# Interface swaps in a nanobody designed against a BLUF domain protein

The target was a BLUF domain-containing protein from Sphingobacteriaceae. The site spanned strands, adjoining loops and helical residues. All structures and outcomes here were computed, and none was measured in an assay.

Target sequence: MYFLIYTSYAKSTNEQMLSVLLVQAREKNKACGITGMLLYVRGTFIQLIEGEQAQVKSLYKVIQRDERHLAPVVLMEGEIAERFFSNWSMGYKSISAEQLASEESYKCLNSPSEENKHEIIQLFRILLNEHANYLPVENSFR

Starting nanobody (VHH): QVQLVETGGGLVQPGGSLRLSCTASGFKFSDYSSTWYRQAPGKQRELVAVIQASDGRTNYTDSVRGRFTISRDNTKNMVYLQMNSLKPEDTAVYYCNVQLNFSWGQGTQVTVSS

The two are predicted to dock like this:
């Protein structure tokens, strides 16, 4: 199993464009066995995708050519024992910059490394579950 | 912490030129793409230009393409916006930023008026 996290700039803040993007992403991801999470923060996409390595890398090449965003850059990628978001063809959250900055681990996105990989993944889990003061947690990441 | 300081704004006549500068500190500048945004009175802040850290590719919003040029200098930790053929609709506060930073500097005012 493989994962990849990237960030990019949305060309438009148009919610209709985001709705179309999400429908297309979810359909393609189901067909390719991809799961993941997309965050949208003040014109920035931050996305985690996971699945078989060949499928993840193939999908990222498509993402790099997508005209709906600019300047994609990989923050982190690697092998994983199991999926982090297995129930999500593509989870989505639109959050404010203030909400993102309120999470202690958001600073890890600016300096991603093997040492803070767990904290970055936990950030996505927390943001996906916006009412969760509760996550069944640490054993899922070992 | 990331610190961003924009300079070079001013009052200019239509058809004129300005060069905006941005100094950036508190992060590894060479690893992160840089942007210029602008905000006109009563409007939302909009993306103007992007320069990618990885390969230096640039992109622009349609209204400025061919008139504005984004560039960067990694040795000085600086981002620039060369603005040519300025129009009254370019009047705005201009902000630089870097990838994954969501805090804004003070910006620099550009006013295009006769």
């Amino acid at each position: 199993m493989y994962f990849l996290i990237y960030t990019s700039y949305a060309k438009s803040t148009n919610e209709q464009m985001l709705s179309v993007l999400l429908v297309q992403a979810r359909e393609k991801n189901k067909a390719c066995g991809i799961t993941g999470m997309l965050l949208y923060v003040r014109g920035t996409f931050i996305q985690l995708i996971e699945g078989e390595q060949a499928q993840v890398k193939s999908l990222y090449k498509v993402i790099q050519r997508d005209e709906r965003h600019l300047a994609p850059v990989v923050l982190m990628e690697g092998e994983i024992a199991e999926r982090f978001f297995s129930n999500w063809s593509m989870g989505y959250k639109s959050i404010s910059a203030e909400q993102l900055a309120s999470e202690e681990s958001y600073k890890c996105l600016n300096s991603p490394s093997e040492e803070n990989k767990h904290e970055i993944i936990q950030l996505f889990r927390i943001l996906l579950n916006e009412h969760a003061n509760y996550l069944p947690v640490e054993n899922s990441f070992r | 912490q990331v610190q961003l300081v924009e300079t070079g704004g001013g009052l200019v006549q239509p058809g004129g030129s300005l060069r905006l500068s941005c100094t950036a500190s508190g992060f590894k500048f060479s690893d992160y793409s840089s942007t210029w945004y602008r905000q006109a009175p009563g409007k939302q802040r909009e993306l103007v230009a992007v320069i990618q850290a990885s390969d230096g590719r640039t992109n622009y919003t349609d209204s400025v393409r061919g008139r504005f040029t984004i560039s960067r200098d990694n040795t000085k930790n600086m981002v620039y916006l060369q603005m040519n053929s300025l129009k009254p609709e370019d009047t705005a506060v201009y902000y630089c930023n870097v990838q994954l930073n969501f805090s804004w500097g003070q910006g620099t005012q550009v006013t295009v008026s006769s």

Residues are numbered sequentially along each chain, not by an antibody scheme. Each trial was built on, and compared with, the best design so far, called the parent.

## 1. L100K

The L100K variant was predicted to be a worse binder than the parent. In CDR3, binder L100 had rested against target T7, I46, L75 and L109, a largely nonpolar patch. The variant could not be placed reliably, plausibly because burying lysine's charge there was costly.

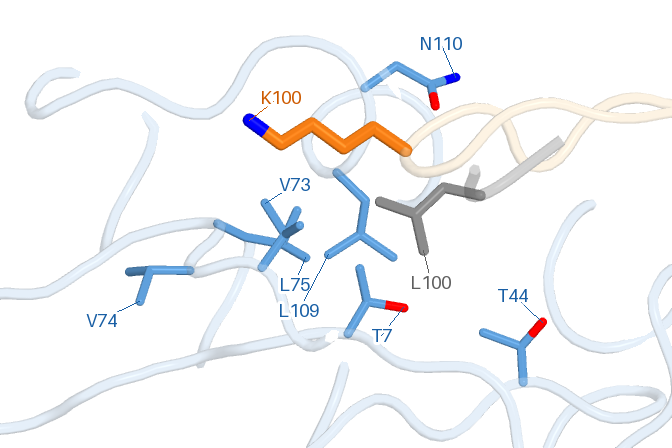
L100K beside target T7, L75 and L109, with the old side chain gray, the new one orange and target residues blue. The close-ups each come from a single predicted structure, whose polar contacts are dashed; the description keeps to bonds found in a majority of the models.

## 2. Y32E and L100S

With Y32E and L100S, the modelled interaction was disfavoured. Binder Y32, in CDR1, had touched target N110 and hydrogen-bonded to its backbone. No dependable binding mode emerged. Serine probably covered the nonpolar patch poorly, although the new glutamate may also have contributed.

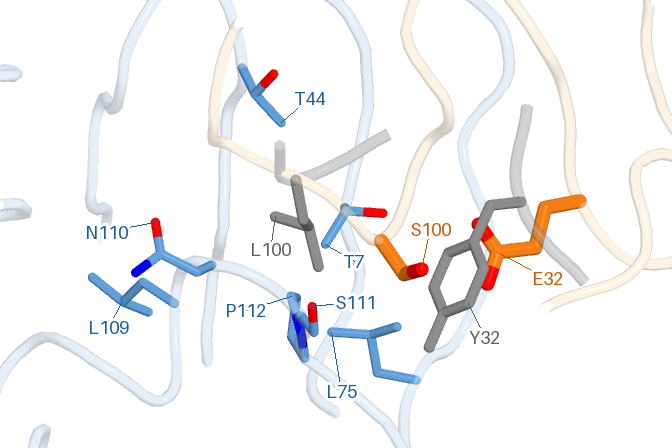
Y32E and L100S with target T7, L75, L109 and N110.

## 3. Q52N and N59T

Q52N and N59T, both in CDR2, rendered the binder stickier in the prediction. Binder Q52 had contacted target A71, whereas the shorter N52 only grazed A71 and V73; T59 retained the contact with target L70. Binder L47 and V50 gained contacts with target L70 and A71, respectively, while Q99 lost its packing against target Y9 and W104 left target R42. The pair may have seated the binder better against the L70 loop. This variant became the parent.

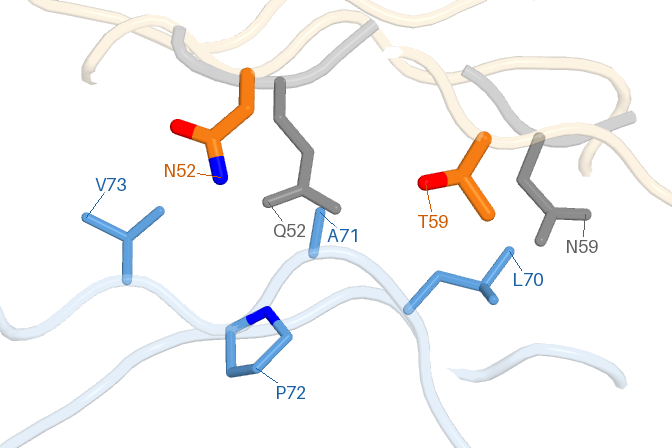
Q52N and N59T with target L70, A71, P72 and V73.

## 4. T59S

Introducing T59S improved predicted binding. Serine, like threonine, lay against target L70, which binder V50 now also reached. Removing a methyl group may have let the surfaces settle closer, apparently outweighing a new like-charge approach between binder R65 and target K11. The swap was carried forward.

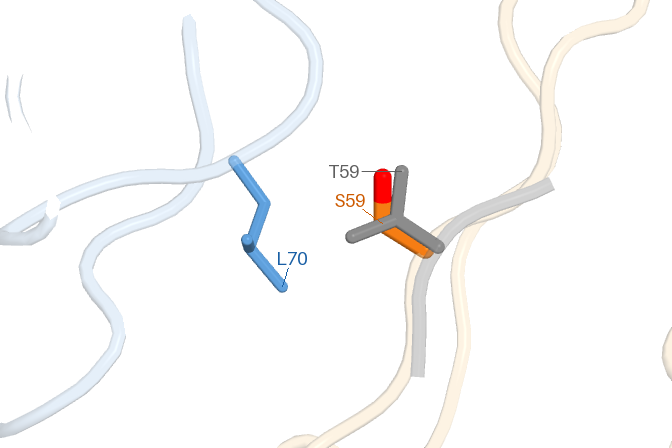
T59S beside target L70.

## 5. L100W and F102Q

The binder was altered by L100W and F102Q, and its predicted grip loosened greatly. Binder L100 had contacted target I46, L109 and N110, while F102, also in CDR3, lay among target V41, R42, T44, A97 and L100. The variant's placement was uncertain. Crowding by tryptophan, loss of the phenyl ring, or both could have been responsible.

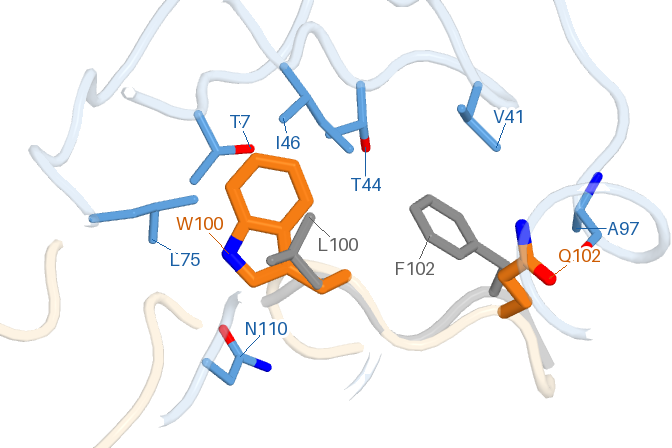
L100W and F102Q laid onto the parent's pose, with target V41, T44, I46, L75 and A97.

## 6. T35S

The T35S variant was computed to be a far worse binder than the parent. This CDR1 residue still touched target Y9, and binder S33, L47 and Q99 gained interactions with that tyrosine. However, Q99 lost its hydrogen bonds to target N110. Threonine's methyl group may have helped hold an alignment that permitted them.

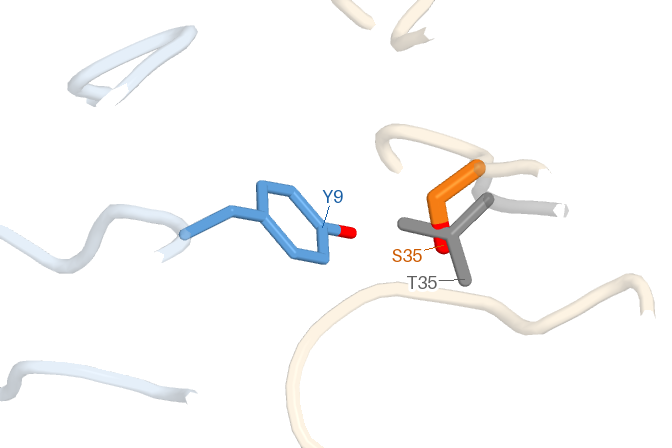
T35S beside target Y9.

## 7. S33Y and L100H

With S33Y and L100H, the predicted interaction was strongly disfavoured. Binder S33, in CDR1, had only skimmed target Y9 and V73. No trustworthy complex was obtained. Tyrosine may have been too large there, or histidine too polar to replace leucine against target I46 and L109.

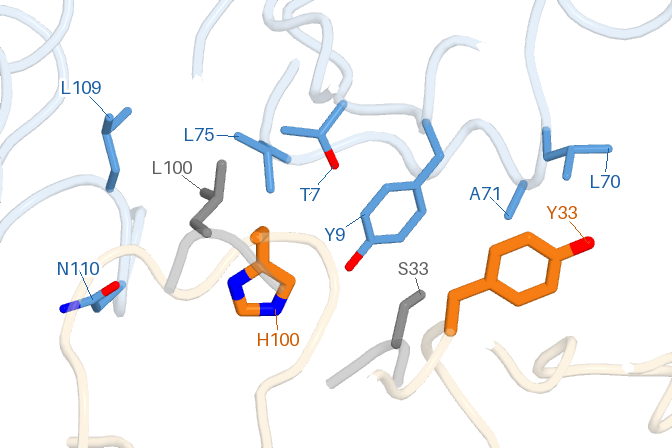
S33Y and L100H with target Y9, L75, L109 and N110.

## 8. N52Q and R57K

N52Q and R57K left the modelled binder less sticky. Binder Q52 met target A71 and V73 more fully than N52 had, while CDR2 position 57 made no lasting contact in either form. Binder L47 reached target Y9, but V50 lost target L70. The longer amide may have displaced neighbouring packing, though its effect was not isolated.

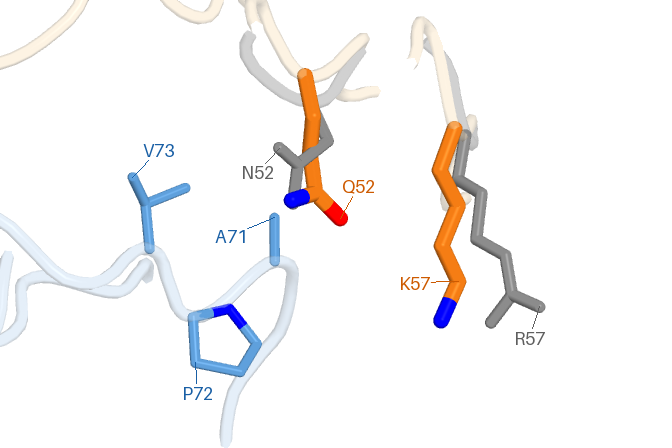
N52Q and R57K with target A71, P72 and V73.

## 9. S59Y and L100E

Together, S59Y and L100E severely impaired predicted binding. The variant had no well-defined position on the target. Glutamate would have brought a charge to the nonpolar target residues I46 and L109, and tyrosine a large ring to where serine had met target L70. Either could have disrupted the fit.

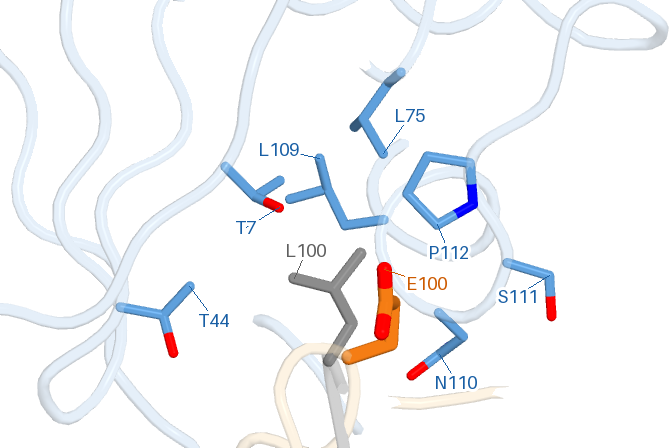
L100E with target T7, L75, L109 and N110.

## 10. Y32K and S59N

After Y32K and S59N, the binder's computed grip stayed about as it was. K32 preserved the tyrosine's contact with target N110 and added a hydrogen bond to its backbone; N59 remained against target L70. Binder Q99 gained a backbone hydrogen bond to target Y9, and binder L100 reached target L75. These additions brought no clear benefit, and the parent was retained.

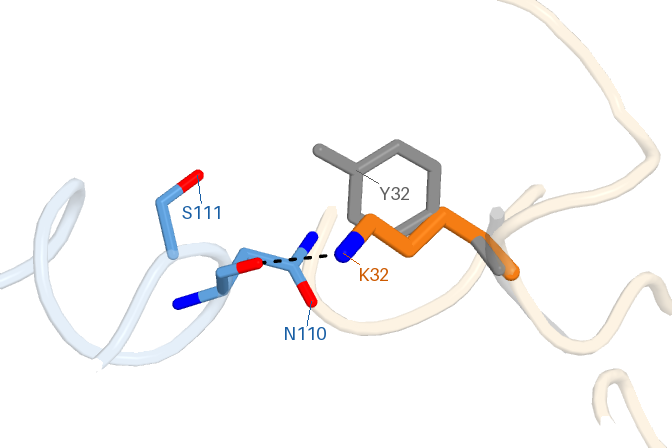
Y32K with target N110 and S111.

## 11. T35F

The T35F variant was predicted to bind far worse than the parent. Binder T35 had sat against target Y9, and with phenylalanine no reliable arrangement was found. Since serine had also fared badly, the position appeared to suit threonine's intermediate size and branched shape.

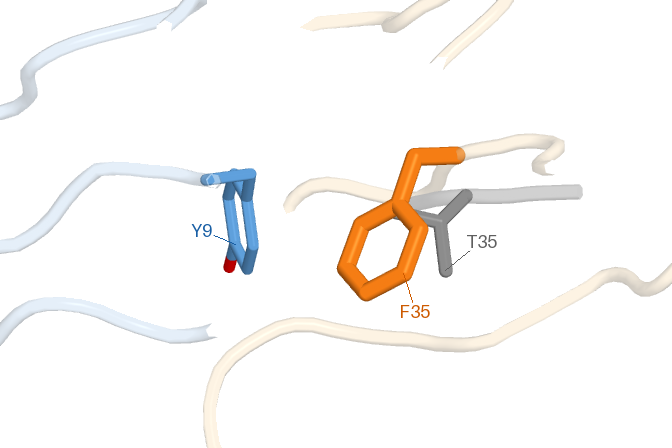
T35F beside target Y9.

## 12. S59W and F102W

With S59W and F102W, the computed interaction was heavily disfavoured. Binder W59 touched target K11 as well as L70. W102 kept the backbone hydrogen bond to target R42 but moved from target A97 and L100 toward I46, L109, N110 and P112. The binder shifted, separating its Y32, Q44 and L47 from target N110, T13 and L70, respectively. Although binder Q99 gained contacts, the added bulk seemed to force a poorer orientation.

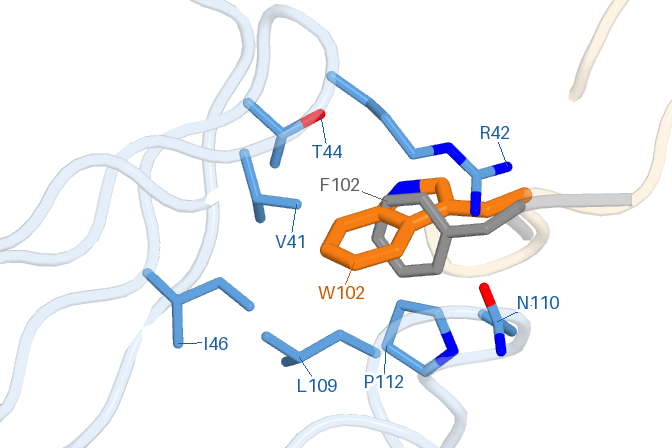
F102W with target V41, R42, I46 and L109, the parent laid onto the new pose.

## 13. N52Q and S59A

N52Q and S59A made the binder much less sticky in the model. Binder Q52 contacted target A71, A59 still met target L70, and W104 regained target R42. Hydrogen bonds were lost, however, from binder Q44 to target T13 and from binder Q99 to target N110. These indirect losses may explain the decline, which could not be assigned to either swap.

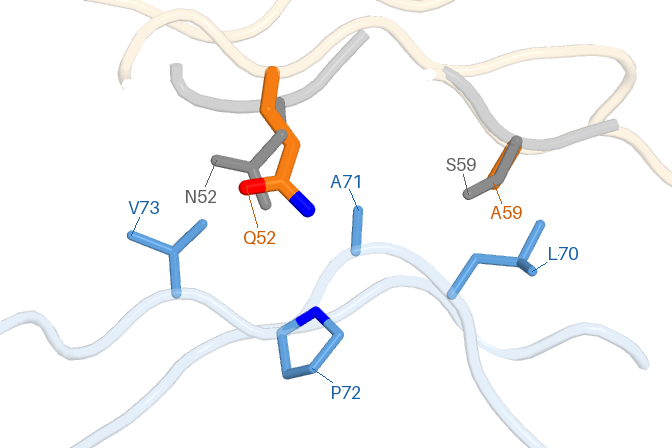
N52Q and S59A with target L70, A71, P72 and V73.

## 14. L100K

Introduced into the current parent, L100K greatly impaired predicted binding. The leucine had lain against target I46, L109 and N110, and lysine again left the complex unresolved. The CDR2 changes had apparently not made a charge tolerable here.

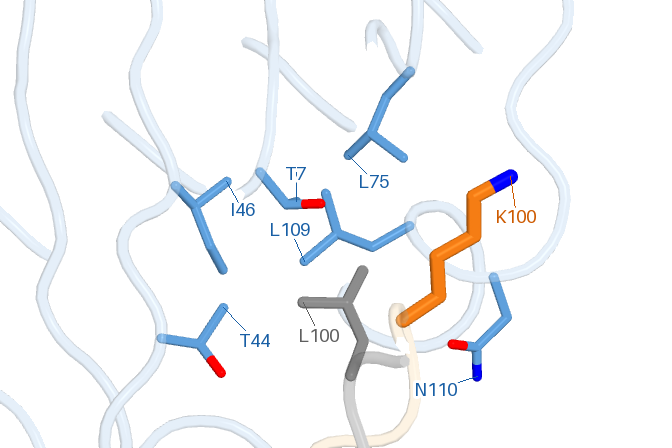
L100K with target I46, L75, L109 and N110.

## 15. Y32K and A53G

The binder was altered by Y32K and A53G, and its predicted grip tightened. K32 again hydrogen-bonded to the backbone of target N110. In CDR2, G53 brushed target V73, whereas alanine had made no persistent contact. Binder S33, N52 and L100 gained packing against target Y9, A71 and L75, respectively, while L47 left target L70. Glycine's flexibility may have helped the loop settle, but neither swap was tried alone. Both were carried forward.

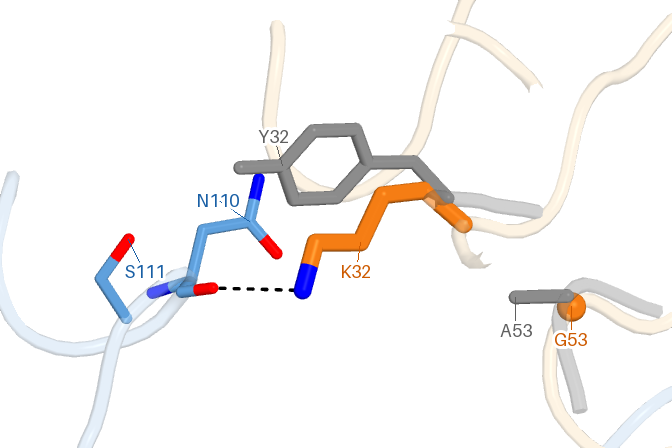
Y32K and A53G with target N110 and S111.

## 16. S103G

The S103G variant was predicted to be about as good a binder as the parent. Neither residue at this CDR3 position engaged the target consistently, which fitted the neutral result. The swap was not kept.

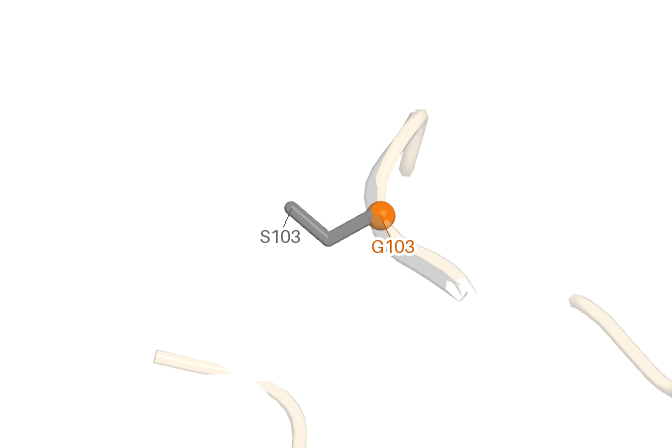
S103G, with no target residue near enough to be drawn.

## Final design

The best design came from trial 15 and carried Y32K, Q52N, A53G and N59S relative to the start. It was predicted to bind far better than the starting nanobody, with a confidently modelled interface.

Final sequence: QVQLVETGGGLVQPGGSLRLSCTASGFKFSDKSSTWYRQAPGKQRELVAVINGSDGRTSYTDSVRGRFTISRDNTKNMVYLQMNSLKPEDTAVYYCNVQLNFSWGQGTQVTVSS

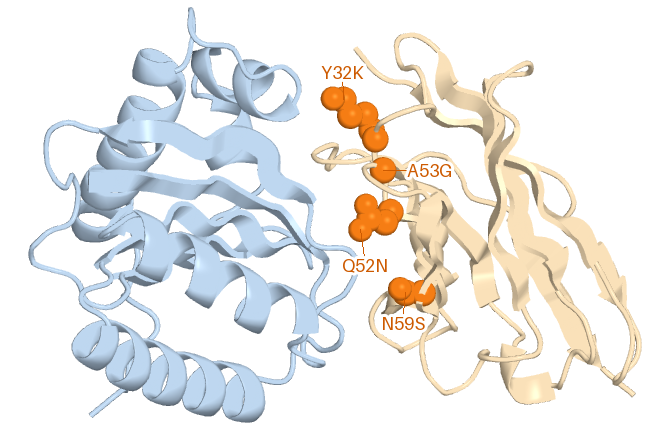
The final complex, with the target pale blue, the binder pale orange and side chains that differ from the start as orange spheres.

## What the target wanted from a binder

The predictions favoured a nonpolar CDR3 core: binder L100 against target I46, L75 and L109, and binder F102 among target V41, T44, A97, L100 and Y106, its backbone bonded to target R42. Around this core, they favoured threonine at binder position 35 against target Y9, and hydrogen bonding from binder Q99 and K32 to target N110. Compact CDR2 residues (N52, G53 and S59) suited the target stretch from L70 to V73, although K32, N52 and G53 helped only as members of pairs.

The predictions argued most directly against lysine at binder position 100 and against shrinking or enlarging T35. Paired swaps also cautioned against other polar or bulky replacements at 100, replacing F102, aromatic rings at 59 and a return to glutamine at 52. New contacts often failed to help when established ones were lost.